# Shaping a minibinder against a bacterial hydrolase

The starting design is a helical minibinder of 84 residues, set against bacterial L-2-amino-thiazoline-4-carboxylic acid hydrolase. All structures and binding effects here come from computation, not measurement.

Target: MTSTHDRPRVIFPKDWSFDLSDELVDRIRGEFEPDDVVAELAPKVAGKPIGEAEGIARAYFEEFGRRWMDRAIELGEVFADRTYLNLKAAVAKTGEMGFPLIPERFIEVAYLSTQPIYSLPIVEASRDAFVFKMVFCDTIAELREQCGDELADRLPCSNGCLAAVDRAFSATGYPADVVQDASVVGGEFCQFTARPRAG

Starting binder: MSFPELVLVGAEFLEAGPLSIEEVRSFYDDPRPLAELLEAYFEEQGIEISEEDLKDTTRTIIGLAFIFPDPKQVEAIAKELAED

Structure prediction before any mutation:
């Protein structure tokens, strides 16, 4: 399409985030579908005392988050897009803003490939902090569907996001302290803050 | 036109245009309004740009706006990258 008057206005999950190739998205989605993740976890926690279920889920989500982000980084580098390459060159030239711009790329790869979002809502992107939120998440929705609301809201799926975001910053060379500021459990959205780790 | 050359045209818009660097940065989580302004600028310059190129150019310009303190410096780096 080379003419702006013929361009339809189309809303779909990756419309105006980073321009992720279909192959990149399909590979990550195929490995990390929220439905499949929850379907694997659900029988492991079924019928367990709540403390045991929480522990099983915590370990599961932490391992999932690391695998998910490691794969997003691996494939994001193999399928590096020209926006990423251009910004990476600018960062290399200046030594500035690698935090947060480099790890943020892979956070977008992971979330946009697996969650039903159009873009990753960024609250702050500065040398002091990277803050983003998720106003809807298929993982919690699927937990509620497969495990029931009461159990799902007790299972710490956000530990997966914390592990993934921490991994994005550490594996790209910009280690950060990552915390969760808000949760869709008992609130309206999940929010995460990464701050450069003092060196 | 190569992708770095498209980015340079976008940077020229920023240098010549009505937006402060802070306003450019404000499109970080939703680049579509900036993309509309850039598309209009490309049209004014007589340059056809695909939807894919426009998306990539817009997001690249926003990212450069976070790295550099003003539009003149964004244009300078875009020019350097286009010449490589």
């Amino acid at each position: 399409m080379t003419s702006t008057h013929d361009r339809p206005r189309v809303i779909f999950p990756k419309d105006w985030s980073f321009d992720l190739s279909d192959e990149l998205v399909d590979r990550i989605r195929g490995e990390f579908e929220p439905d499949d993740v929850v379907a694997e976890l659900a029988p492991k926690v079924a019928g367990k005392p709540i403390g045991e279920a929480e522990g099983i889920a915590r370990a599961y989500f932490e391992e999932f988050g690391r695998r998910w982000m490691d794969r997003a980084i691996e494939l994001g580098e193999v399928f590096a897009d020209r926006t990423y390459l251009n910004l990476k060159a600018a960062v290399a030239k200046t030594g500035e803003m690698g935090f947060p711009l480099i790890p943020e790329r892979f956070i977008e790869v992971a979330y946009l490939s697996t969650q039903p979002i159009y873009s990753l809502p960024i609250v702050e992107a500065s040398r002091d902090a990277f803050v983003f939120k998720m106003v809807f998440c298929d993982t919690i929705a699927e937990l509620r569907e497969q495990c029931g609301d009461e159990l799902a809201d007790r299972l710490p799926c956000s530990n997966g996001c914390l592990a993934a975001v921490d991994r994005a910053f550490s594996a790209t060379g910009y280690p950060a302290d990552v915390v969760q500021d808000a949760s869709v459990v008992g609130g309206e959205f999940c929010q995460f803050t990464a701050r450069p780790r003092a060196g | 036109m190569s992708f770095p050359e498209l980015v340079l045209v976008g940077a020229e818009f920023l240098e010549a245009g009505p937006l402060s660097i802070e306003e450019v940065r404000s499109f970080y989580d939703d680049p579509r309004p900036l993309a509309e302004l850039l598309e209009a600028y490309f049209e004014e310059q007589g340059i056809e740009i695909s939807e894919e190129d426009l998306k990539d150019t817009t997001r690249t310009i926003i990212g450069l706006a976070f790295i550099f303190p003003d539009p003149k410096q964004v244009e300078a780096i875009a020019k350097e990258l286009a010449e490589d």

The binder's fourth helix lies along the target helix bearing Arg82, Thr83 and Leu87, which the first and fifth helices also touch. The third helix meets the target's loop residue Trp16, and the second reaches its Glu104. Each step alters the running best and is compared with it.

## Pro4Gln

Weaker or stronger: the binder with Pro4Gln?

Prediction: stronger. Proline, in the first helix, has no steady contact, whereas glutamine just reaches the target's Asn86. Its amide may suit that polar neighbor, though so light a touch explains little. The change is carried forward.

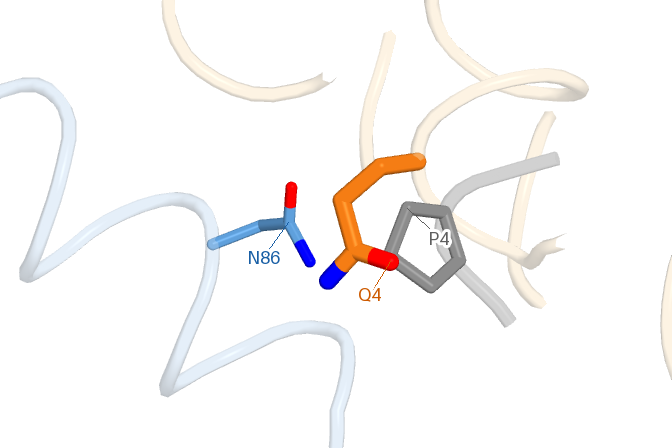
Pro4Gln beside target Asn86, with the old side chain gray, the new one orange and target residues blue. These views use one predicted model apiece and draw its polar contacts as dashes; the text follows the consensus of the predictions, so the two can differ.

## Ala35Gly

Does the Ala35Gly variant still hold onto the target as well as before?

Prediction: yes, about as well. This third-helix alanine rests against the target's Trp16, which glycine only grazes. Binder Leu54 now meets that ring, perhaps compensating. Alanine stays.

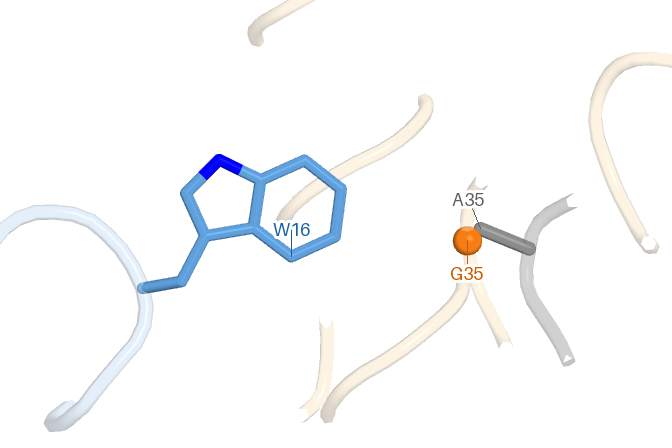
Ala35Gly beside target Trp16.

## Phe3Gln

What is the net effect on binding when the running best receives Phe3Gln?

Prediction: a large loss. The first-helix phenylalanine lies against the target's Arg82 and Asn86; glutamine scarcely reaches either. Binder Thr60 also loses its hydrogen bond to target Thr83. The broad ring probably provides support that a flexible amide cannot.

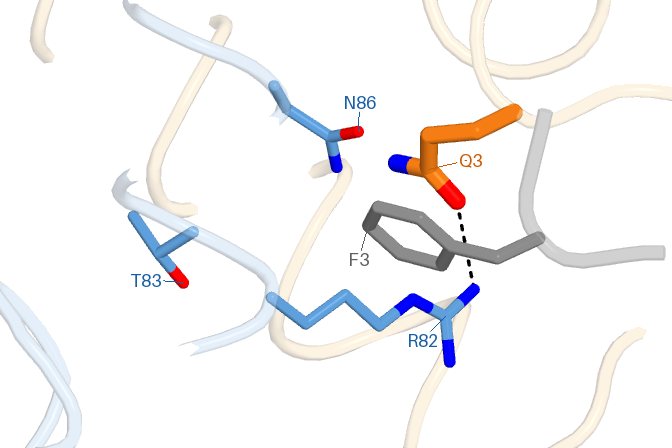
Phe3Gln with target Arg82, Thr83 and Asn86.

## Lys55Pro

Should Lys55Pro be avoided?

Prediction: yes, binding drops sharply. This fourth-helix lysine hydrogen-bonds to the backbone of target Asp15 and leans on Trp16. Proline keeps only the Trp16 contact, and the binder shifts, losing contacts with target Thr83, Lys93 and Thr94. Lacking a backbone NH, proline may unsettle the helix in this design.

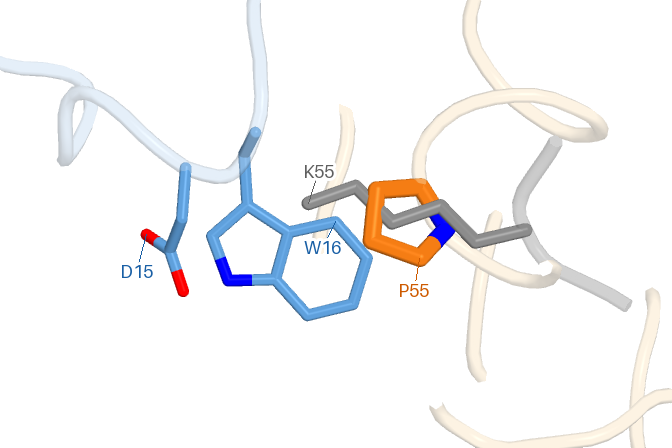
Lys55Pro with target Asp15 and Trp16.

## Arg25Val and Lys55Pro

Would I regret ordering Arg25Val with Lys55Pro?

Prediction: not really; binding is about unchanged. Pro55 again loses the bond to target Asp15. In the second helix, however, valine makes no steady contact but removes a positive charge near the target's Arg127. Since proline alone fares so poorly, Arg25Val appears to offset it, possibly by relieving repulsion. Neither change is kept.

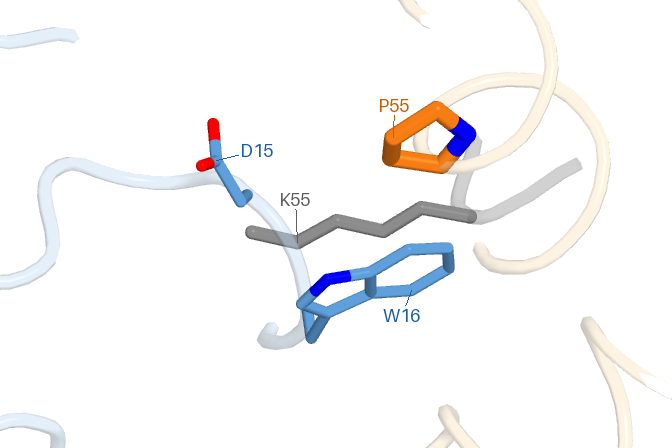
Lys55Pro, from the paired variant, with target Asp15 and Trp16.

## Ile77Leu

Weaker or stronger: the binder with Ile77Leu?

Prediction: weaker. In the fifth helix, isoleucine nestles against the target's Ala90, Lys93 and Thr94, while leucine misses Thr94. The two are equal in size, so the position of the branch probably matters.

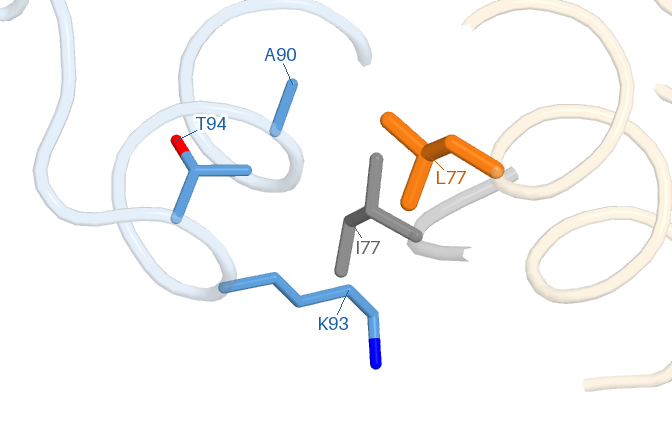
Ile77Leu with target Ala90, Lys93 and Thr94.

## Gly63Ser

Does the Gly63Ser variant hold on as well as before?

Prediction: no, less well. This fourth-helix glycine skims the target's Leu87 and Leu101. Serine also brushes Thr83, but binder Arg59 and Leu64 lose their packing against Thr83 and Leu87, respectively. Even a small polar side chain may crowd this close approach.

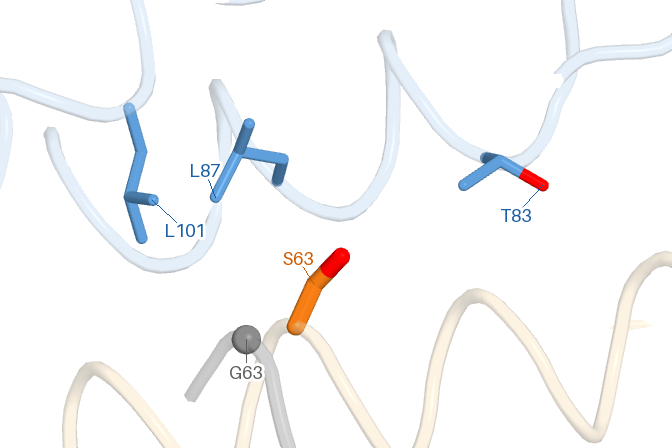
Gly63Ser with target Thr83, Leu87 and Leu101.

## Arg25Trp and Asp29Ser

What is the net effect of Arg25Trp together with Asp29Ser?

Prediction: a gain in binding. Tryptophan has no steady contact but removes the like charge near the target's Arg127. In the loop after the second helix, Ser29 forms a backbone-to-backbone hydrogen bond with target Asp15, where aspartate had no lasting contact. Either change could contribute, and both are carried forward.

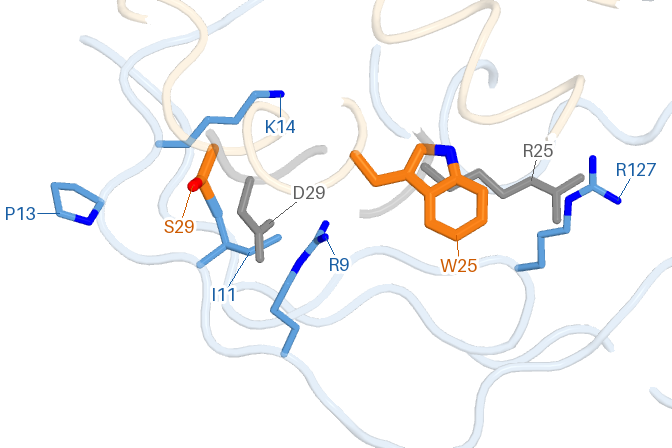
Arg25Trp and Asp29Ser with target Arg9, Ile11, Pro13, Lys14 and Arg127.

## Arg32Val

Should Arg32Val be avoided?

Prediction: not necessarily; it is neutral. This third-helix arginine only brushes the target's Asp15, and valine has no steady partner, so little seems to be given up. Arginine stays.

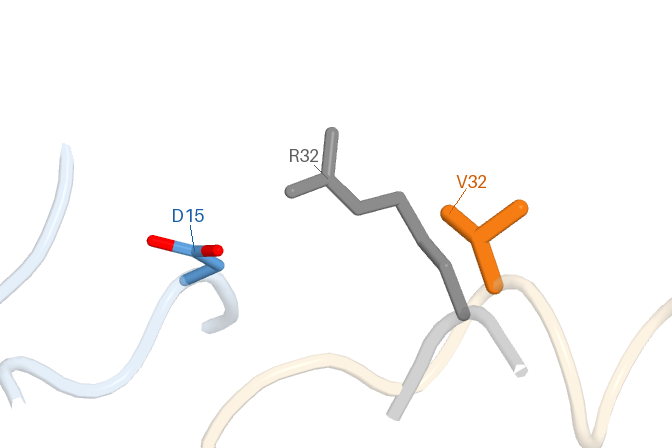
Arg32Val beside target Asp15.

## Arg59Leu and Phe66Tyr

Would I regret ordering Arg59Leu with Phe66Tyr?

Prediction: probably; binding gets worse. Both sit in the fourth helix. Leucine trades arginine's contact with target Trp16 and hydrogen bond to the Ser17 backbone for packing against Phe18. Tyrosine keeps target Leu101 and Ala125 and bonds to the Ala125 backbone, but loses Pro100 and Ser126. Either trade could be responsible.

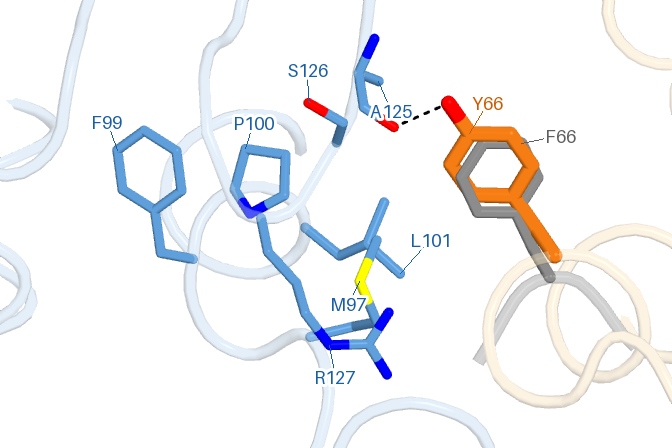
Phe66Tyr with target residues including Pro100, Leu101, Ala125 and Ser126.

## Tyr28Asp

Weaker or stronger: the binder with Tyr28Asp?

Prediction: weaker. From the second helix, tyrosine covers the target's Leu101 and Ala125 and hydrogen-bonds to Glu104. Aspartate does neither and puts a negative charge beside Glu104, so lost packing and repulsion probably add together.

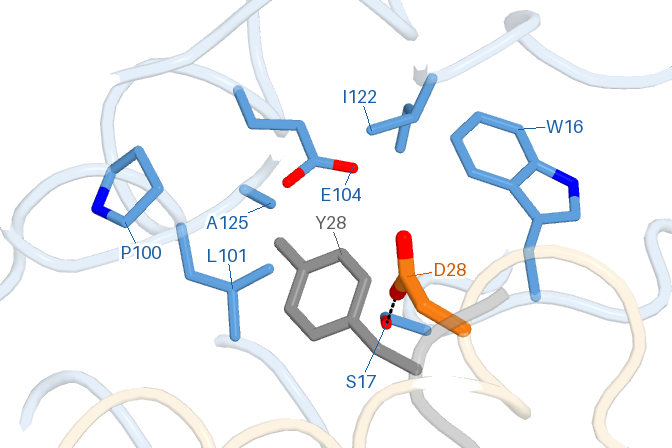
Tyr28Asp with target residues including Leu101, Glu104 and Ala125.

## Glu52Phe

Does the Glu52Phe variant hold on as well as before?

Prediction: yes, about as well. Phenylalanine removes a fourth-helix negative charge near the target's Asp19 and settles against Asp19 and Arg82. Binder Arg59 meanwhile loses contact with target Trp16, which may cancel any benefit. Glutamate stays.

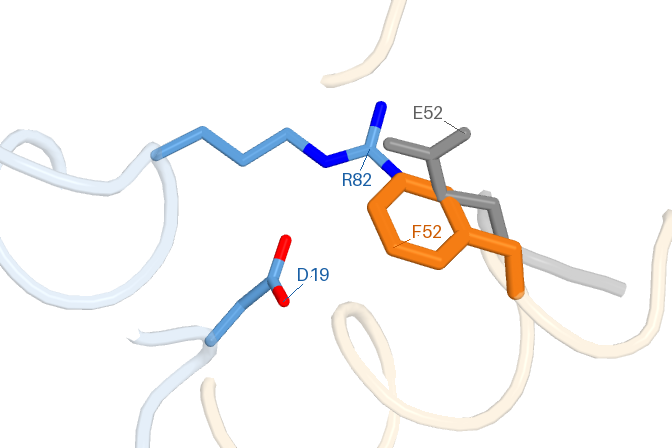
Glu52Phe with target Asp19 and Arg82.

## Ser29Asp

What is the net effect when the running best receives Ser29Asp?

Prediction: a loss in binding. Restoring the original aspartate removes the backbone bond to target Asp15 and leaves only a glancing contact with Ile122. Because Trp25 remains, this comparison shows serine contributing in its own right, perhaps because an uncharged loop approaches the acidic Asp15 more easily.

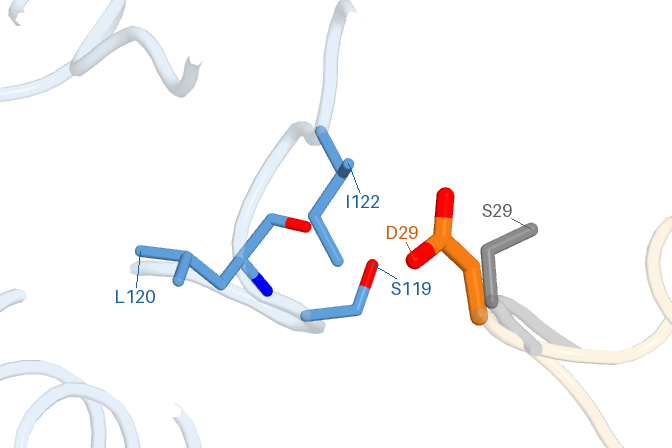
Ser29Asp with target Ser119, Leu120 and Ile122, the old binder laid onto the new pose.

## Phe68Lys

Should Phe68Lys be avoided?

Prediction: no, it boosts binding. Just beyond the fourth helix, phenylalanine lies against the target's Ala90, Thr94 and Glu96. Lysine gives up Ala90, keeps Thr94 and forms a salt bridge with Glu96, plausibly a better match for that acid. Elsewhere, binder Trp25 now meets target Arg127. The change is carried forward.

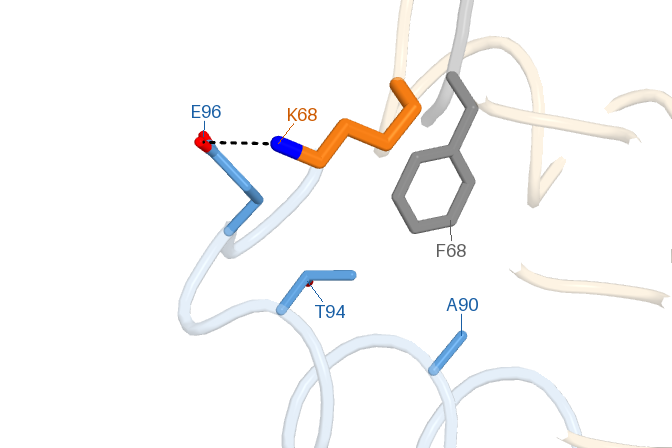
Phe68Lys with target Ala90, Thr94 and Glu96.

## Lys55Ser and Phe66Ile

Would I regret ordering Lys55Ser with Phe66Ile?

Prediction: probably; binding gets worse. Serine loses lysine's contact with target Trp16. Phe66 spans the target's Pro100, Leu101 and Ala125 through Arg127, with a backbone hydrogen bond to Arg127, whereas isoleucine retains only Leu101. Both shorter side chains cover less surface, and their effects cannot be separated.

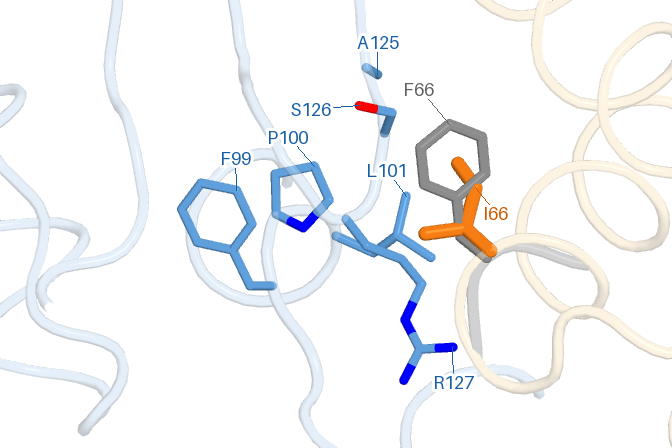
Phe66Ile with target residues including Pro100, Leu101 and Arg127, the old binder laid onto the new pose.

## Thr60Val

Weaker or stronger: the binder with Thr60Val?

Prediction: much weaker. This fourth-helix threonine only skims the target's Thr83, Asn86 and Leu87, and valine makes no steady contact. That hardly explains so large a drop. Valine has a methyl in place of the hydroxyl, and since Thr60 hydrogen-bonds to Thr83 in earlier designs, polarity may matter here.

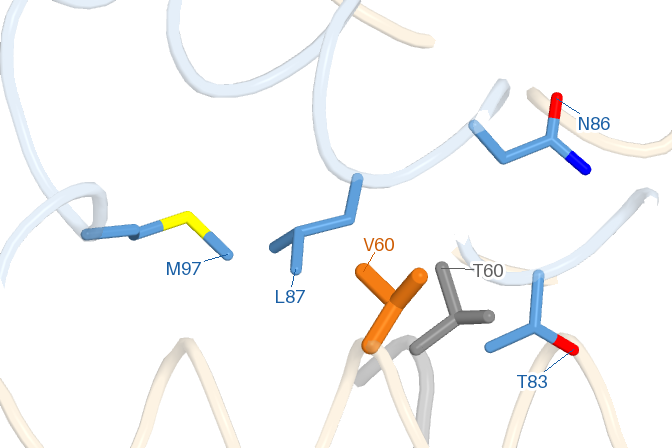
Thr60Val with target Thr83, Asn86, Leu87 and Met97.

## Gln4Thr and Pro31Ile

Does the variant with Gln4Thr and Pro31Ile hold on as well as before?

Prediction: no, far less well. In the running best, Gln4 hydrogen-bonds to the target's Asn86, and Pro31, early in the third helix, rests against Trp16. The variant cannot be placed reliably on the target, so its contacts are unknown and neither change can be singled out.

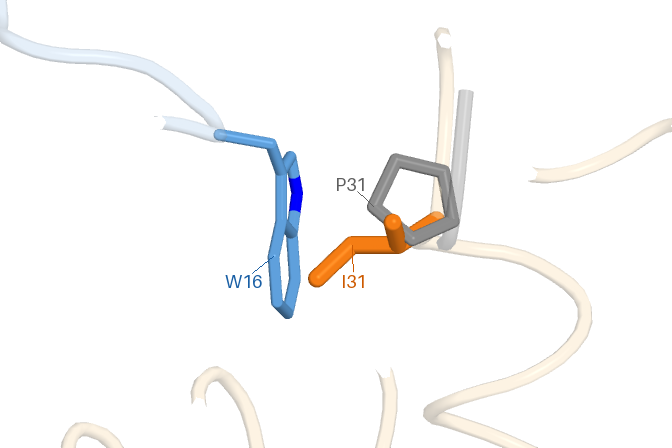
Pro31Ile beside target Trp16, the variant laid onto the earlier design's pose.

## The resulting design

The best design overall carries Pro4Gln, Arg25Trp, Asp29Ser and Phe68Lys. It is predicted to bind far better than the start, with a confidently modelled interface.

Final binder: MSFQELVLVGAEFLEAGPLSIEEVWSFYSDPRPLAELLEAYFEEQGIEISEEDLKDTTRTIIGLAFIKPDPKQVEAIAKELAED

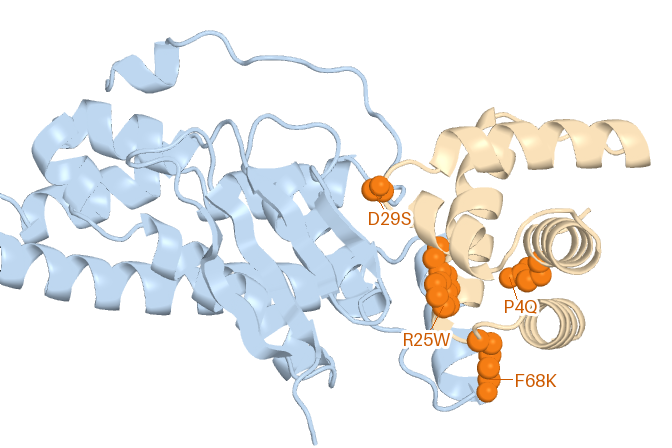
The whole final complex, target pale blue and binder pale orange, with side chains that differ from the start as orange spheres.

## What this target wants

Along the target helix from Arg82 to Thr94, the predictions favor an aromatic ring at binder position 3, glutamine at 4, threonine at 60, glycine at 63 and isoleucine at 77. Binder Asp53 and Asp56 pair with target Arg82 in the model, though neither is varied.

Around the target's Leu101 and Ala125, they favor binder Tyr28, which combines packing with a hydrogen bond to Glu104. Binder Phe66, Arg59 and Pro31 also look worth keeping, although each is changed only in a pair. Charge appears to matter too: lysine at 68 complements target Glu96, while uncharged residues seem preferable at 25 and 29. Positions 32, 35 and 52 tolerate the replacements tried.

The predictions argue against aspartate at binder position 28 or 29, serine at 63, leucine at 77 and, most strongly, glutamine at 3, valine at 60, proline introduced alone at 55, or Gln4Thr combined with Pro31Ile.